Target, a DUF6968 domain-containing protein from Oxalobacteraceae: MKIENPTIIATEEIIWLREDGDEILIQANVGKPYEQVGAWACPAALIGVDGRYPDIVGGSSMQALHLAIRLIRQRLEHLIDAGEVLLYRNDRNCRWDLDSLNTSFGLG

Starting antibody Fv: VH: QVQLQQSGPELVKPGASVKISCKASGYTFTSYDMNWVKQRPGQGLEWIGRINPNSGRTNYSEKFKGKATLTADKSSSTAYMHLSSLTSVDSAVYFCAREYYDDDDSPGMDYWGQGTSVTVSS VL: DILLTQSPAILSVSPGERVSLSCRASQSIEFFLHWYQQRTNGSPRPLIKYATELVSGIPSRFSGSGSGTDFTLNINSVESEDIADYFCQQRYSRTYTFGAGTKLELK

Predicted starting complex, target first:
Amino acid sequence: MKIENPTIIATEEIIWLREDGDEILIQANVGKPYEQVGAWACPAALIGVDGRYPDIVGGSSMQALHLAIRLIRQRLEHLIDAGEVLLYRNDRNCRWDLDSLNTSFGLG
Amino acid sequence: QVQLQQSGPELVKPGASVKISCKASGYTFTSYDMNWVKQRPGQGLEWIGRINPNSGRTNYSEKFKGKATLTADKSSSTAYMHLSSLTSVDSAVYFCAREYYDDDDSPGMDYWGQGTSVTVSS
Amino acid sequence: DILLTQSPAILSVSPGERVSLSCRASQSIEFFLHWYQQRTNGSPRPLIKYATELVSGIPSRFSGSGSGTDFTLNINSVESEDIADYFCQQRYSRTYTFGAGTKLELK
Repeated sequence: MKIENPTIIATEEIIWLREDGDEILIQANVGKPYEQVGAWACPAALIGVDGRYPDIVGGSSMQALHLAIRLIRQRLEHLIDAGEVLLYRNDRNCRWDLDSLNTSFGLG
Repeated sequence: QVQLQQSGPELVKPGASVKISCKASGYTFTSYDMNWVKQRPGQGLEWIGRINPNSGRTNYSEKFKGKATLTADKSSSTAYMHLSSLTSVDSAVYFCAREYYDDDDSPGMDYWGQGTSVTVSS
Repeated sequence: DILLTQSPAILSVSPGERVSLSCRASQSIEFFLHWYQQRTNGSPRPLIKYATELVSGIPSRFSGSGSGTDFTLNINSVESEDIADYFCQQRYSRTYTFGAGTKLELK
């Protein structure tokens, strides 16, 4: 299920540096959790990589939010583990690594 | 309307090479990756690889490294796949398929070419 | 590579029957599983994305379920136009793989 027009509450922008110097802007978006019957759901997206995910389901608004952020972190970790170069938008000399993922998205 | 038009059937001898074309229309060719997929008669689908038509960057399935080479021509909006050193296991139908990633959340291979039959005789 | 095993290989049905097609992954792929339909002499077309999300324009008699390693495509009342091959694809890895397919045919 995907709620229409989610309210985005957090964004992280990441530069995916490709071979030949080509750059793709990745946008990691998390939306406001909302209640379903017996559950909560959180919009999540990794634009430039996976697009928008199905809204992430949890037993509480806190859990749904945590699970959405965790998914995004895991997908970014997958790219780094595959040898992809991810840079900070504001500093092309800084790469994202597992420590910076932990700092910005929490522990895996 | 999005359309992927592939080149016609190929009948070739073992050891030869073939180059299959996939001409895109109805969308901005350079904005979407192009995938190539193999289908042997009565069997499933095998992903060969993809190409970014803007930069020329490719990714290949390990199985097809050294067998397939993907290229793209921005000026003609045409993707190409070159298959080398053909043997009977290379006899198949080959598809190109557009990769869709946009923030309207329709990721996947949404439009496919009609397929190109390659037959390696002997 | 992530192996996808589809079963059954061939499923024979009468119109109006409910059918379930299975796809099993060799490791967890979470919800990163898509379904495609290929009619005789046709090209594949997308059917289900992210395990459960119906592609726009696909009839509501189609549905998908599952996560992790076990996934199911359901057709709740088969119509003659649904006679086709059905393939699952994983997109968890950047190296995509497909299942071998299930052929749906009329009795």

Antibody residues are prefixed H: (heavy) or L: (light) and numbered sequentially along each chain; unprefixed residues are the target's. The starting light chain meets loop residues Tyr53 and Pro54 and helical Leu71 and Arg75. The heavy chain reaches strand residues Arg18, Asp22 and Ile47, and both chains contact Lys2.

Nothing here was measured: all structures and effects on binding are a model's predictions. Each round mutates the parent, the best design so far, which changes only when a variant beats it.

Round 1. L:Tyr50, in CDR-L2, rests on Tyr53 and Pro54 and hydrogen-bonds to the Asp50 backbone. Is binding predicted to improve with L:p.Tyr50Phe?

Result: No, it is about the same. Phenylalanine keeps the packing without the hydrogen bond, suggesting that the hydroxyl contributes little.

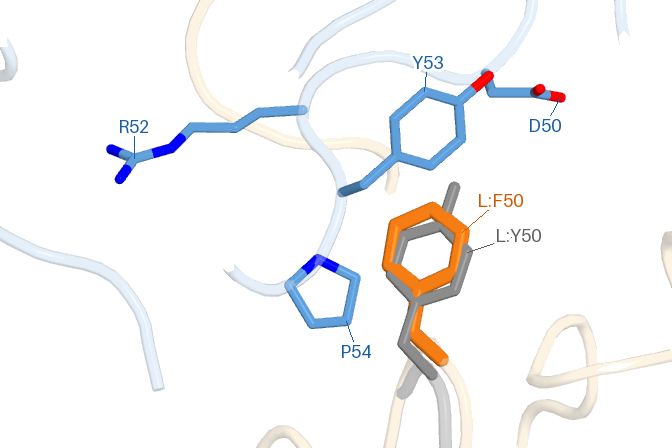
L:p.Tyr50Phe beside Asp50, Tyr53 and Pro54, with the old side chain gray, the new one orange and target residues blue. Throughout, dashed lines are the polar contacts of just the one model drawn; the text goes by what most predictions agree on, which may be fewer bonds.

Round 2. L:Phe32, in CDR-L1, packs against Tyr53, Leu71 and Arg75; L:Ser93 has no steady contact. Claim: the variant with L:p.Phe32Asp and L:p.Ser93Ala is predicted to bind about as well as the parent. True or false?

Result: False; predicted binding is far worse, with no reliable placement on the target. Burying a carboxylate against Tyr53 and Leu71 is probably costly, although the two mutations are not separated.

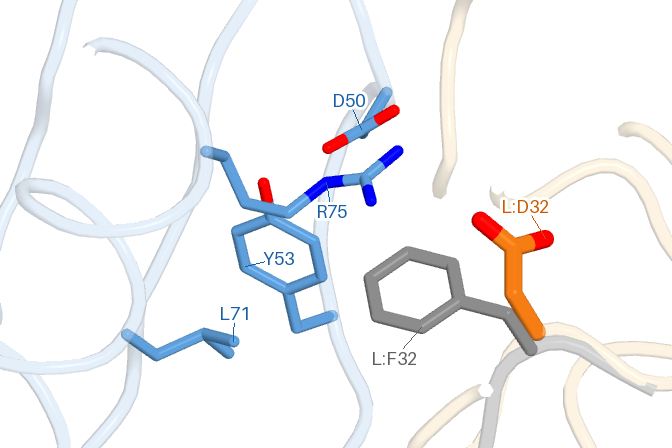
L:p.Phe32Asp, overlaid on the parent's pose, with Tyr53, Leu71 and Arg75.

Round 3. H:Pro107, in CDR-H3, grazes Asp50, while L:Tyr50 lies on Tyr53 and Pro54. Would H:p.Pro107Ser with L:p.Tyr50Trp help or hurt the modelled interaction?

Result: Neither, really. Serine makes no lasting contact, and tryptophan keeps the packing but loses the bond to Asp50. This surface seems to accept a larger ring without rewarding it.

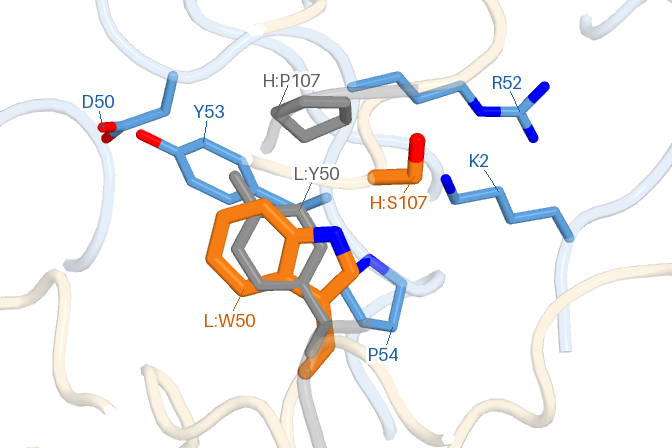
L:p.Tyr50Trp and H:p.Pro107Ser near Asp50, Tyr53 and Pro54.

Round 4. L:Phe32 sits against Tyr53, Leu71 and Arg75. Is L:p.Phe32Gln expected to increase affinity?

Result: No; a large decrease is expected, and the complex cannot be modelled with confidence. This lone mutation shows that the position matters even when no charge is introduced. A flexible, polar amide presumably cannot replace a flat, hydrophobic ring.

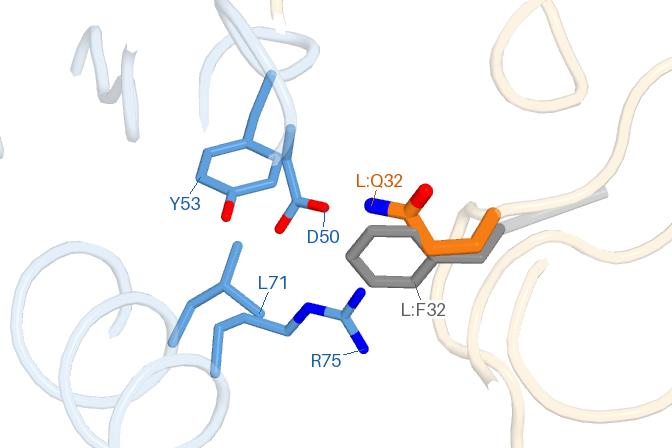
L:p.Phe32Gln, superimposed on the parent's pose, with Tyr53, Leu71 and Arg75.

Round 5. Alongside the L:Phe32 packing, L:Glu53 forms a salt bridge with Lys2. In CDR-L3, the L:Tyr92 backbone hydrogen-bonds to Arg75, and L:Arg94 lies on Trp16 near Arg18. Is binding predicted to improve with L:p.Phe32Ile, L:p.Glu53Leu, L:p.Tyr92Asn and L:p.Arg94Ser?

Result: No, it is far worse, and no trustworthy pose emerges. Losing the L:Phe32 ring is a plausible cause, but the salt bridge and the arginine disappear too.

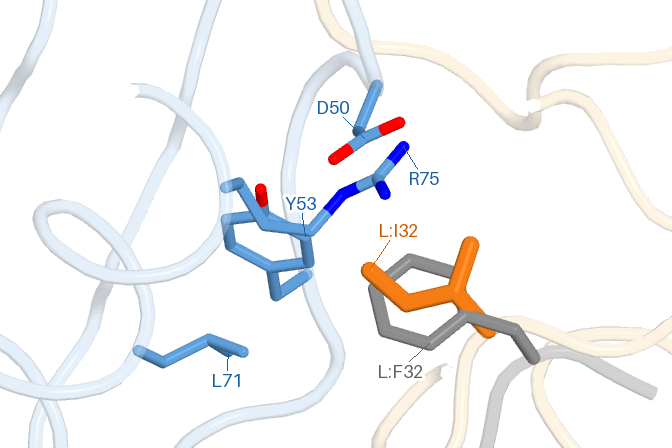
L:p.Phe32Ile with Asp50, Tyr53, Leu71 and Arg75.

Round 6. L:Tyr50 covers Tyr53 and Pro54, and L:Tyr92 holds Arg75 through its backbone. Claim: L:p.Tyr50Met with L:p.Tyr92Thr leaves predicted binding about equal to the parent's. True or false?

Result: True. Methionine preserves the packing and threonine the backbone bond, while CDR-H3 picks up contacts with Lys2, Gly51 and Arg52. Neither position appears to require an aromatic ring.

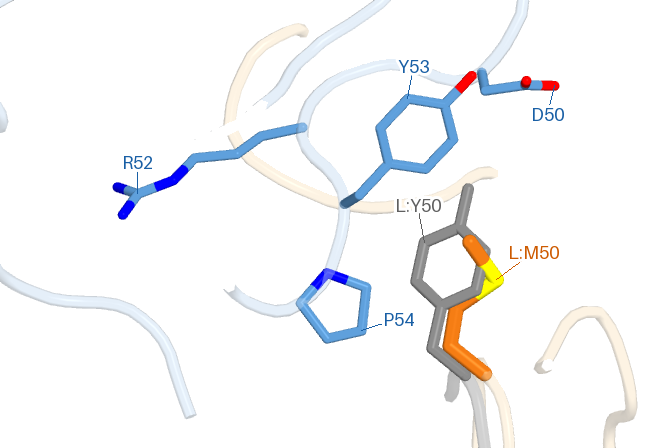
L:p.Tyr50Met beside Asp50, Tyr53 and Pro54.

Round 7. L:Tyr92 bonds to Arg75, and L:Arg94 leans on Trp16 despite the like charge of Arg18. Would L:p.Tyr92Leu with L:p.Arg94Lys help or hurt the modelled interaction?

Result: Hurt. Leucine retains the backbone bond, but lysine finds no steady partner. Arginine's flat guanidinium group may suit tryptophan better than lysine's amine does, though the leucine could share the blame.

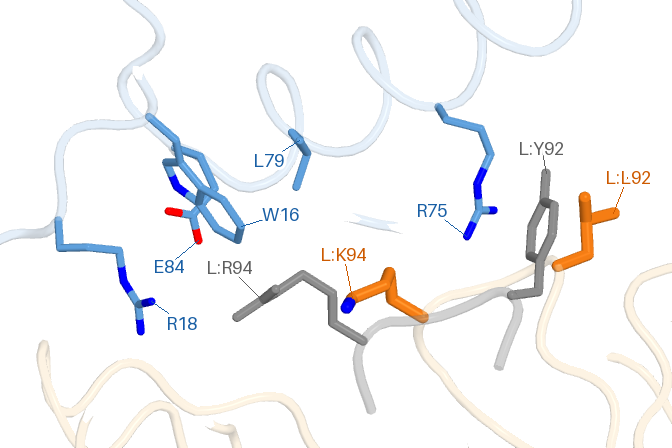
L:p.Tyr92Leu and L:p.Arg94Lys with Trp16, Arg18 and Arg75.

Round 8. Neither H:Asn52, in CDR-H2, nor L:Thr52, in CDR-L2, touches the target consistently. Is H:p.Asn52Asp with L:p.Thr52Ser expected to increase affinity?

Result: Yes, an increase is expected, and this variant becomes the parent. The aspartate lies near the like-charged Asp22 and the serine makes no steady contact, so the contacts do not explain the gain.

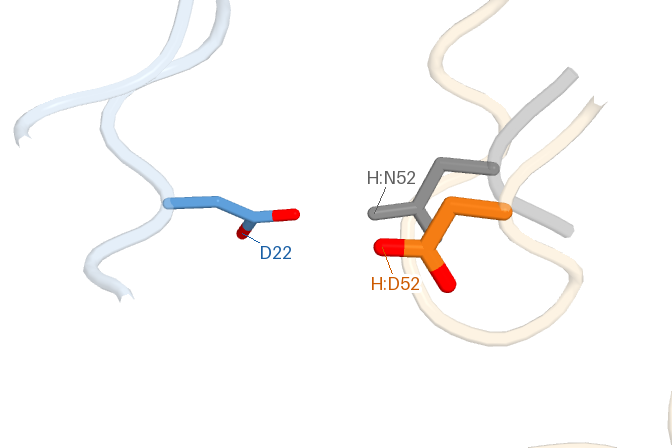
H:p.Asn52Asp near Asp22.

Round 9. H:Ser106, in CDR-H3, hydrogen-bonds to Lys2 and the Arg52 backbone. Is binding predicted to improve with H:p.Ser106Thr?

Result: No, it is about the same. Threonine only brushes Lys2, Asp50 and Arg52, so the serine's bonds seem dispensable, perhaps because water can replace them.

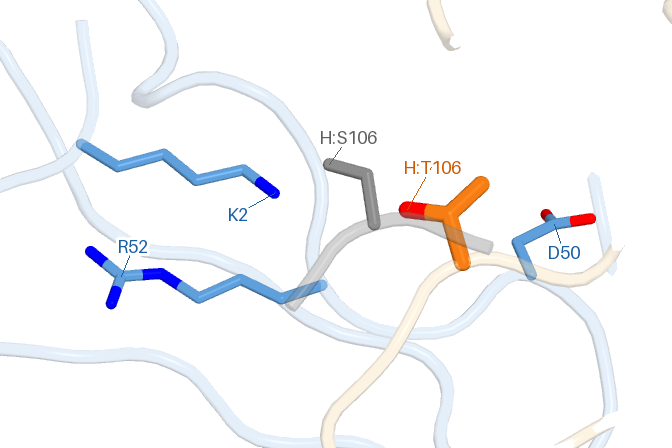
H:p.Ser106Thr with Lys2, Asp50 and Arg52.

Round 10. H:Ser55 lightly touches Asp20 and Asp22, as H:Asp103 does Ile47 and Arg52. Claim: the variant with H:p.Ser55Gln and H:p.Asp103Val is predicted to match the parent in binding. True or false?

Result: False; predicted binding is far worse. Glutamine packs against Asp22 and valine against Ile47, but H:Asp105 and H:Ser106 both lose their bonds to Lys2, and L:Lys49 now sits near that like charge. Either mutation may have shifted the fit.

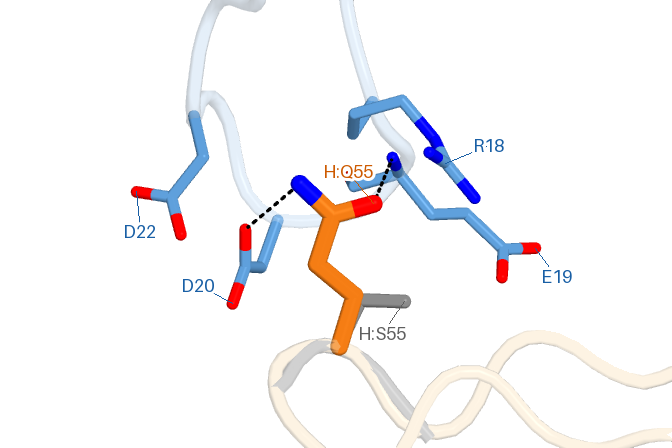
H:p.Ser55Gln near Arg18, Asp20 and Asp22, with the parent overlaid on the variant's pose.

Round 11. H:Ser31, in CDR-H1, and H:Gly108, in CDR-H3, have no steady target contacts. Would H:p.Ser31Asp with H:p.Gly108Ser help or hurt the modelled interaction?

Result: Help, and both mutations are carried forward. Neither new residue engages the target, so any reason is speculative; replacing glycine might steady the loop.

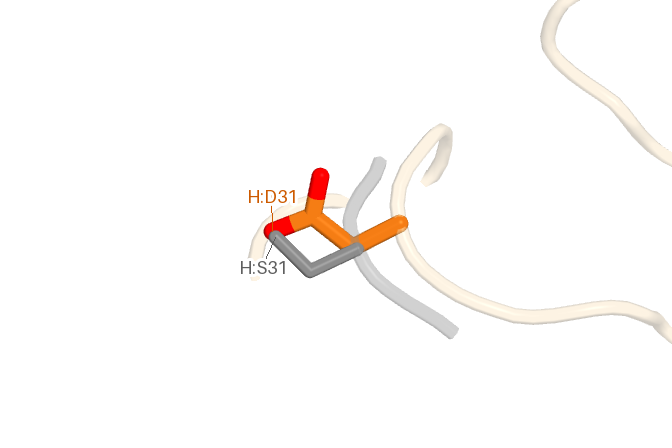
H:p.Ser31Asp, with no target residue close enough to draw.

Round 12. H:Asp33 has no steady contact, H:Asp103 packs against Ile47, L:Tyr50 contacts Asp50 and Pro54, and L:Arg91 grazes Val49 and Arg75. Are H:p.Asp33Phe, H:p.Asp103Arg, L:p.Tyr50Phe and L:p.Arg91Tyr together expected to increase affinity?

Result: No; a decrease is expected. H:Arg103 adds bonds to the Leu25 and Gly48 backbones, but H:Asp105 lets go of Lys2 and Arg52, and H:Phe33 and L:Tyr91 hardly reach the target. L:p.Tyr50Phe was neutral alone, so the other mutations are likelier causes.

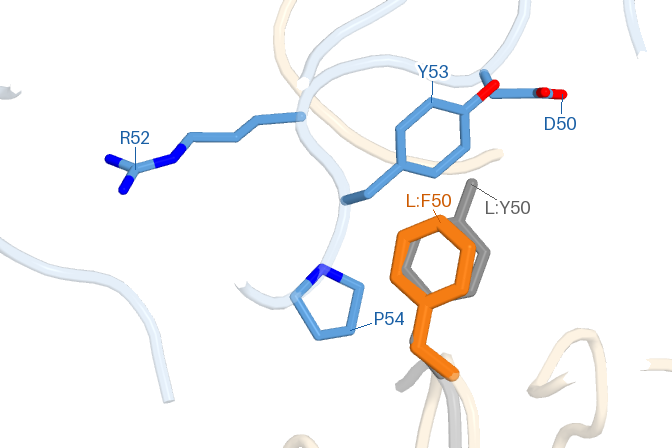
L:p.Tyr50Phe with Asp50, Arg52, Tyr53 and Pro54.

Round 13. H:Tyr101 lies on Ile47, Gly48 and Gly51, H:Asp103 on Ile47, and L:Tyr50 on Pro54; H:Asp105 bonds to Lys2 and Arg52. Is binding predicted to improve with H:p.Tyr101Val, H:p.Asp103Val, H:p.Asp105Glu and L:p.Tyr50Arg?

Result: No, it is far worse, with no dependable pose. Arginine may be unwelcome near Lys2 and Arg52, and H:Val103 recurs from round 10, but no single cause is isolated.

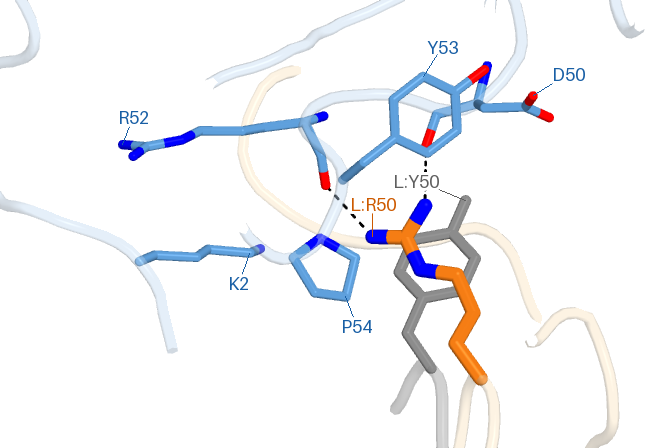
L:p.Tyr50Arg with Lys2, Arg52, Tyr53 and Pro54.

Round 14. H:Asp104 skims Lys2 and Arg52, while L:Phe32 contacts Tyr53, Leu71 and Arg75. Claim: H:p.Asp104Ser with L:p.Phe32Ile leaves predicted binding about equal to the parent's. True or false?

Result: False; predicted binding is worse. Serine remains peripheral, and isoleucine keeps only Arg75. Salt bridges from H:Asp52 to Arg18 and from H:Arg57 to Glu84 also vanish. Hydrophobicity probably is not enough at L:32 without the ring's shape and reach.

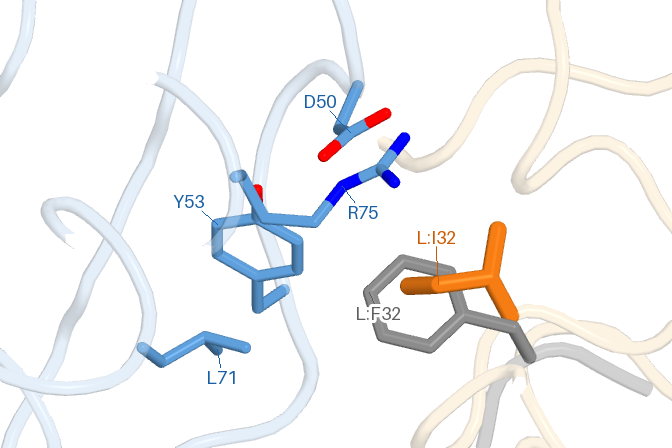
L:p.Phe32Ile among Tyr53, Leu71 and Arg75.

Round 15. H:Tyr101, in CDR-H3, packs against Ile47, Gly48 and Gly51 and hydrogen-bonds to the Gly48 backbone. Would H:p.Tyr101Val alone help or hurt the modelled interaction?

Result: Help, making this the new parent. Valine packs against Gly48 and pairs with it backbone to backbone, although H:Asp103 leaves Ile47. A compact, beta-branched side chain may favor that close approach. The round 13 decline therefore probably involved the accompanying mutations.

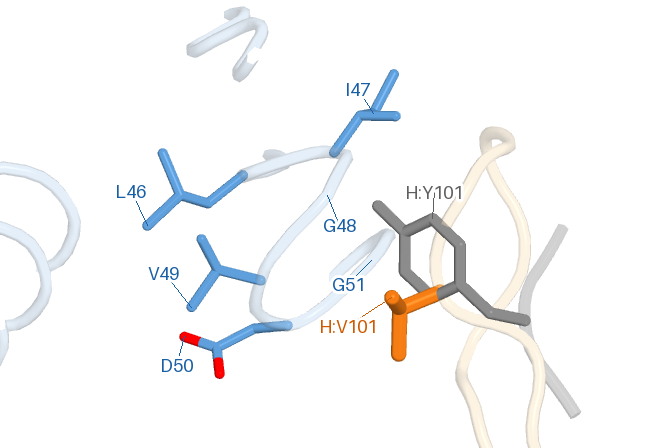
H:p.Tyr101Val beside the target segment from Leu46 to Gly51.

Round 16. H:Asp52 forms a salt bridge with Arg18 but lies near Asp22. H:Asp105 pairs with the Lys2 charge and the Arg52 backbone. Is H:p.Asp52Tyr with H:p.Asp105Ser expected to increase affinity?

Result: No; little change is expected. Tyrosine just brushes Arg18, Asp22 and Ile24, and serine keeps the backbone bond. L:Glu30 loses its bond to Gln74, while H:Asp104 settles against Arg52. Both salt bridges seem expendable, though relief of repulsion from Asp22 could offset their loss.

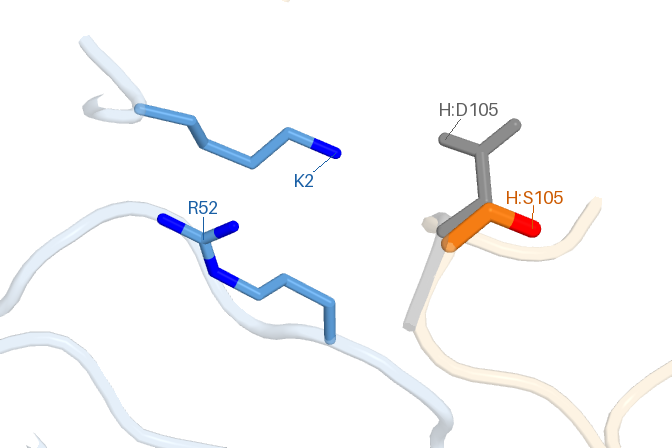
H:p.Asp105Ser with Lys2 and Arg52.

Round 17. H:Asp52 sits by Arg18 and Asp22, and H:Arg57 pairs with Glu84 while pressing against the like-charged Arg18. H:Asp102 grazes Ile47 and Gly48, and H:Asp104 grazes Arg52. Is binding predicted to improve with H:p.Asp52Arg, H:p.Arg57Ser, H:p.Asp102Tyr and H:p.Asp104Asn?

Result: Yes, it is better, and all four are kept. H:Arg52 forms a salt bridge with Asp22 and lies on Ile24, while H:Ser57 hydrogen-bonds to Arg18 and Asp20. H:Tyr102 packs against Gly48, and H:Asn104 against Arg52. Replacing like-charge encounters with complementary contacts plausibly helps, but the credit belongs to the set.

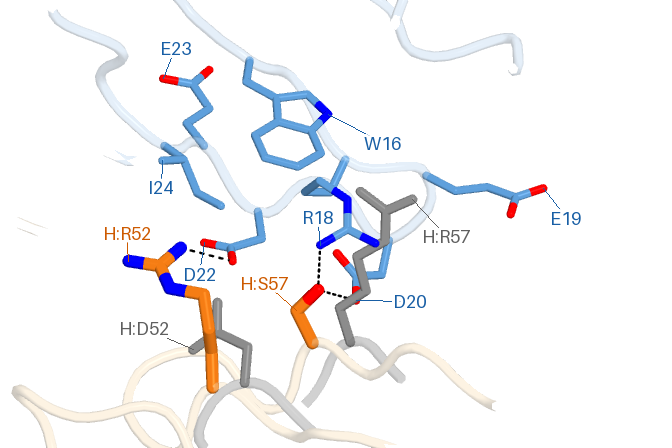
H:p.Arg57Ser and H:p.Asp52Arg with Arg18, Asp20, Asp22 and Ile24.

The round 17 variant is the best overall, with a confidently modelled interface and far better predicted binding than the start. It carries H:p.Ser31Asp, H:p.Asn52Arg, H:p.Arg57Ser, H:p.Tyr101Val, H:p.Asp102Tyr, H:p.Asp104Asn, H:p.Gly108Ser and L:p.Thr52Ser.

Final sequence: VH: QVQLQQSGPELVKPGASVKISCKASGYTFTDYDMNWVKQRPGQGLEWIGRIRPNSGSTNYSEKFKGKATLTADKSSSTAYMHLSSLTSVDSAVYFCAREYVYDNDSPSMDYWGQGTSVTVSS VL: DILLTQSPAILSVSPGERVSLSCRASQSIEFFLHWYQQRTNGSPRPLIKYASELVSGIPSRFSGSGSGTDFTLNINSVESEDIADYFCQQRYSRTYTFGAGTKLELK

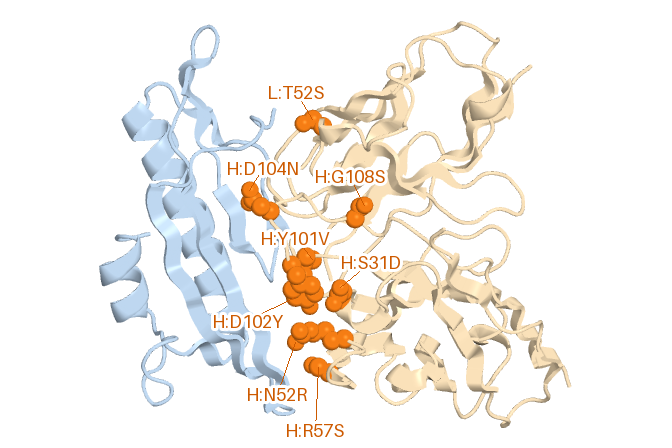
The final complex, with the target pale blue, the binder pale orange and side chains that differ from the start as orange spheres.

Against this target, the predictions most clearly favor phenylalanine at L:32, packed against Tyr53, Leu71 and Arg75; every variant replacing it fares worse. Neighboring L:Phe31 shares that surface but was never varied. L:50 accepts aromatic side chains or methionine against Pro54, and L:92 can keep its backbone bond to Arg75 without a ring. Arginine at L:94, against Trp16, seems worth retaining.

On the heavy chain, the predictions favor valine over tyrosine at H:101, with its backbone paired to Gly48. As a group, they also favor arginine at H:52 facing Asp22, a small hydrogen-bonding residue at H:57 beside Arg18 and Asp20, tyrosine at H:102 and asparagine at H:104. H:Asp105, H:Ser106 and L:Glu53 offer polar partners to Lys2, though the heavy-chain pair tolerate some change.

Above all, the predictions argue against polar or charged residues at L:32. More tentatively, since these changes came only in combinations, they discourage replacing H:Asp103, putting glutamine at H:55 or placing arginine at L:50.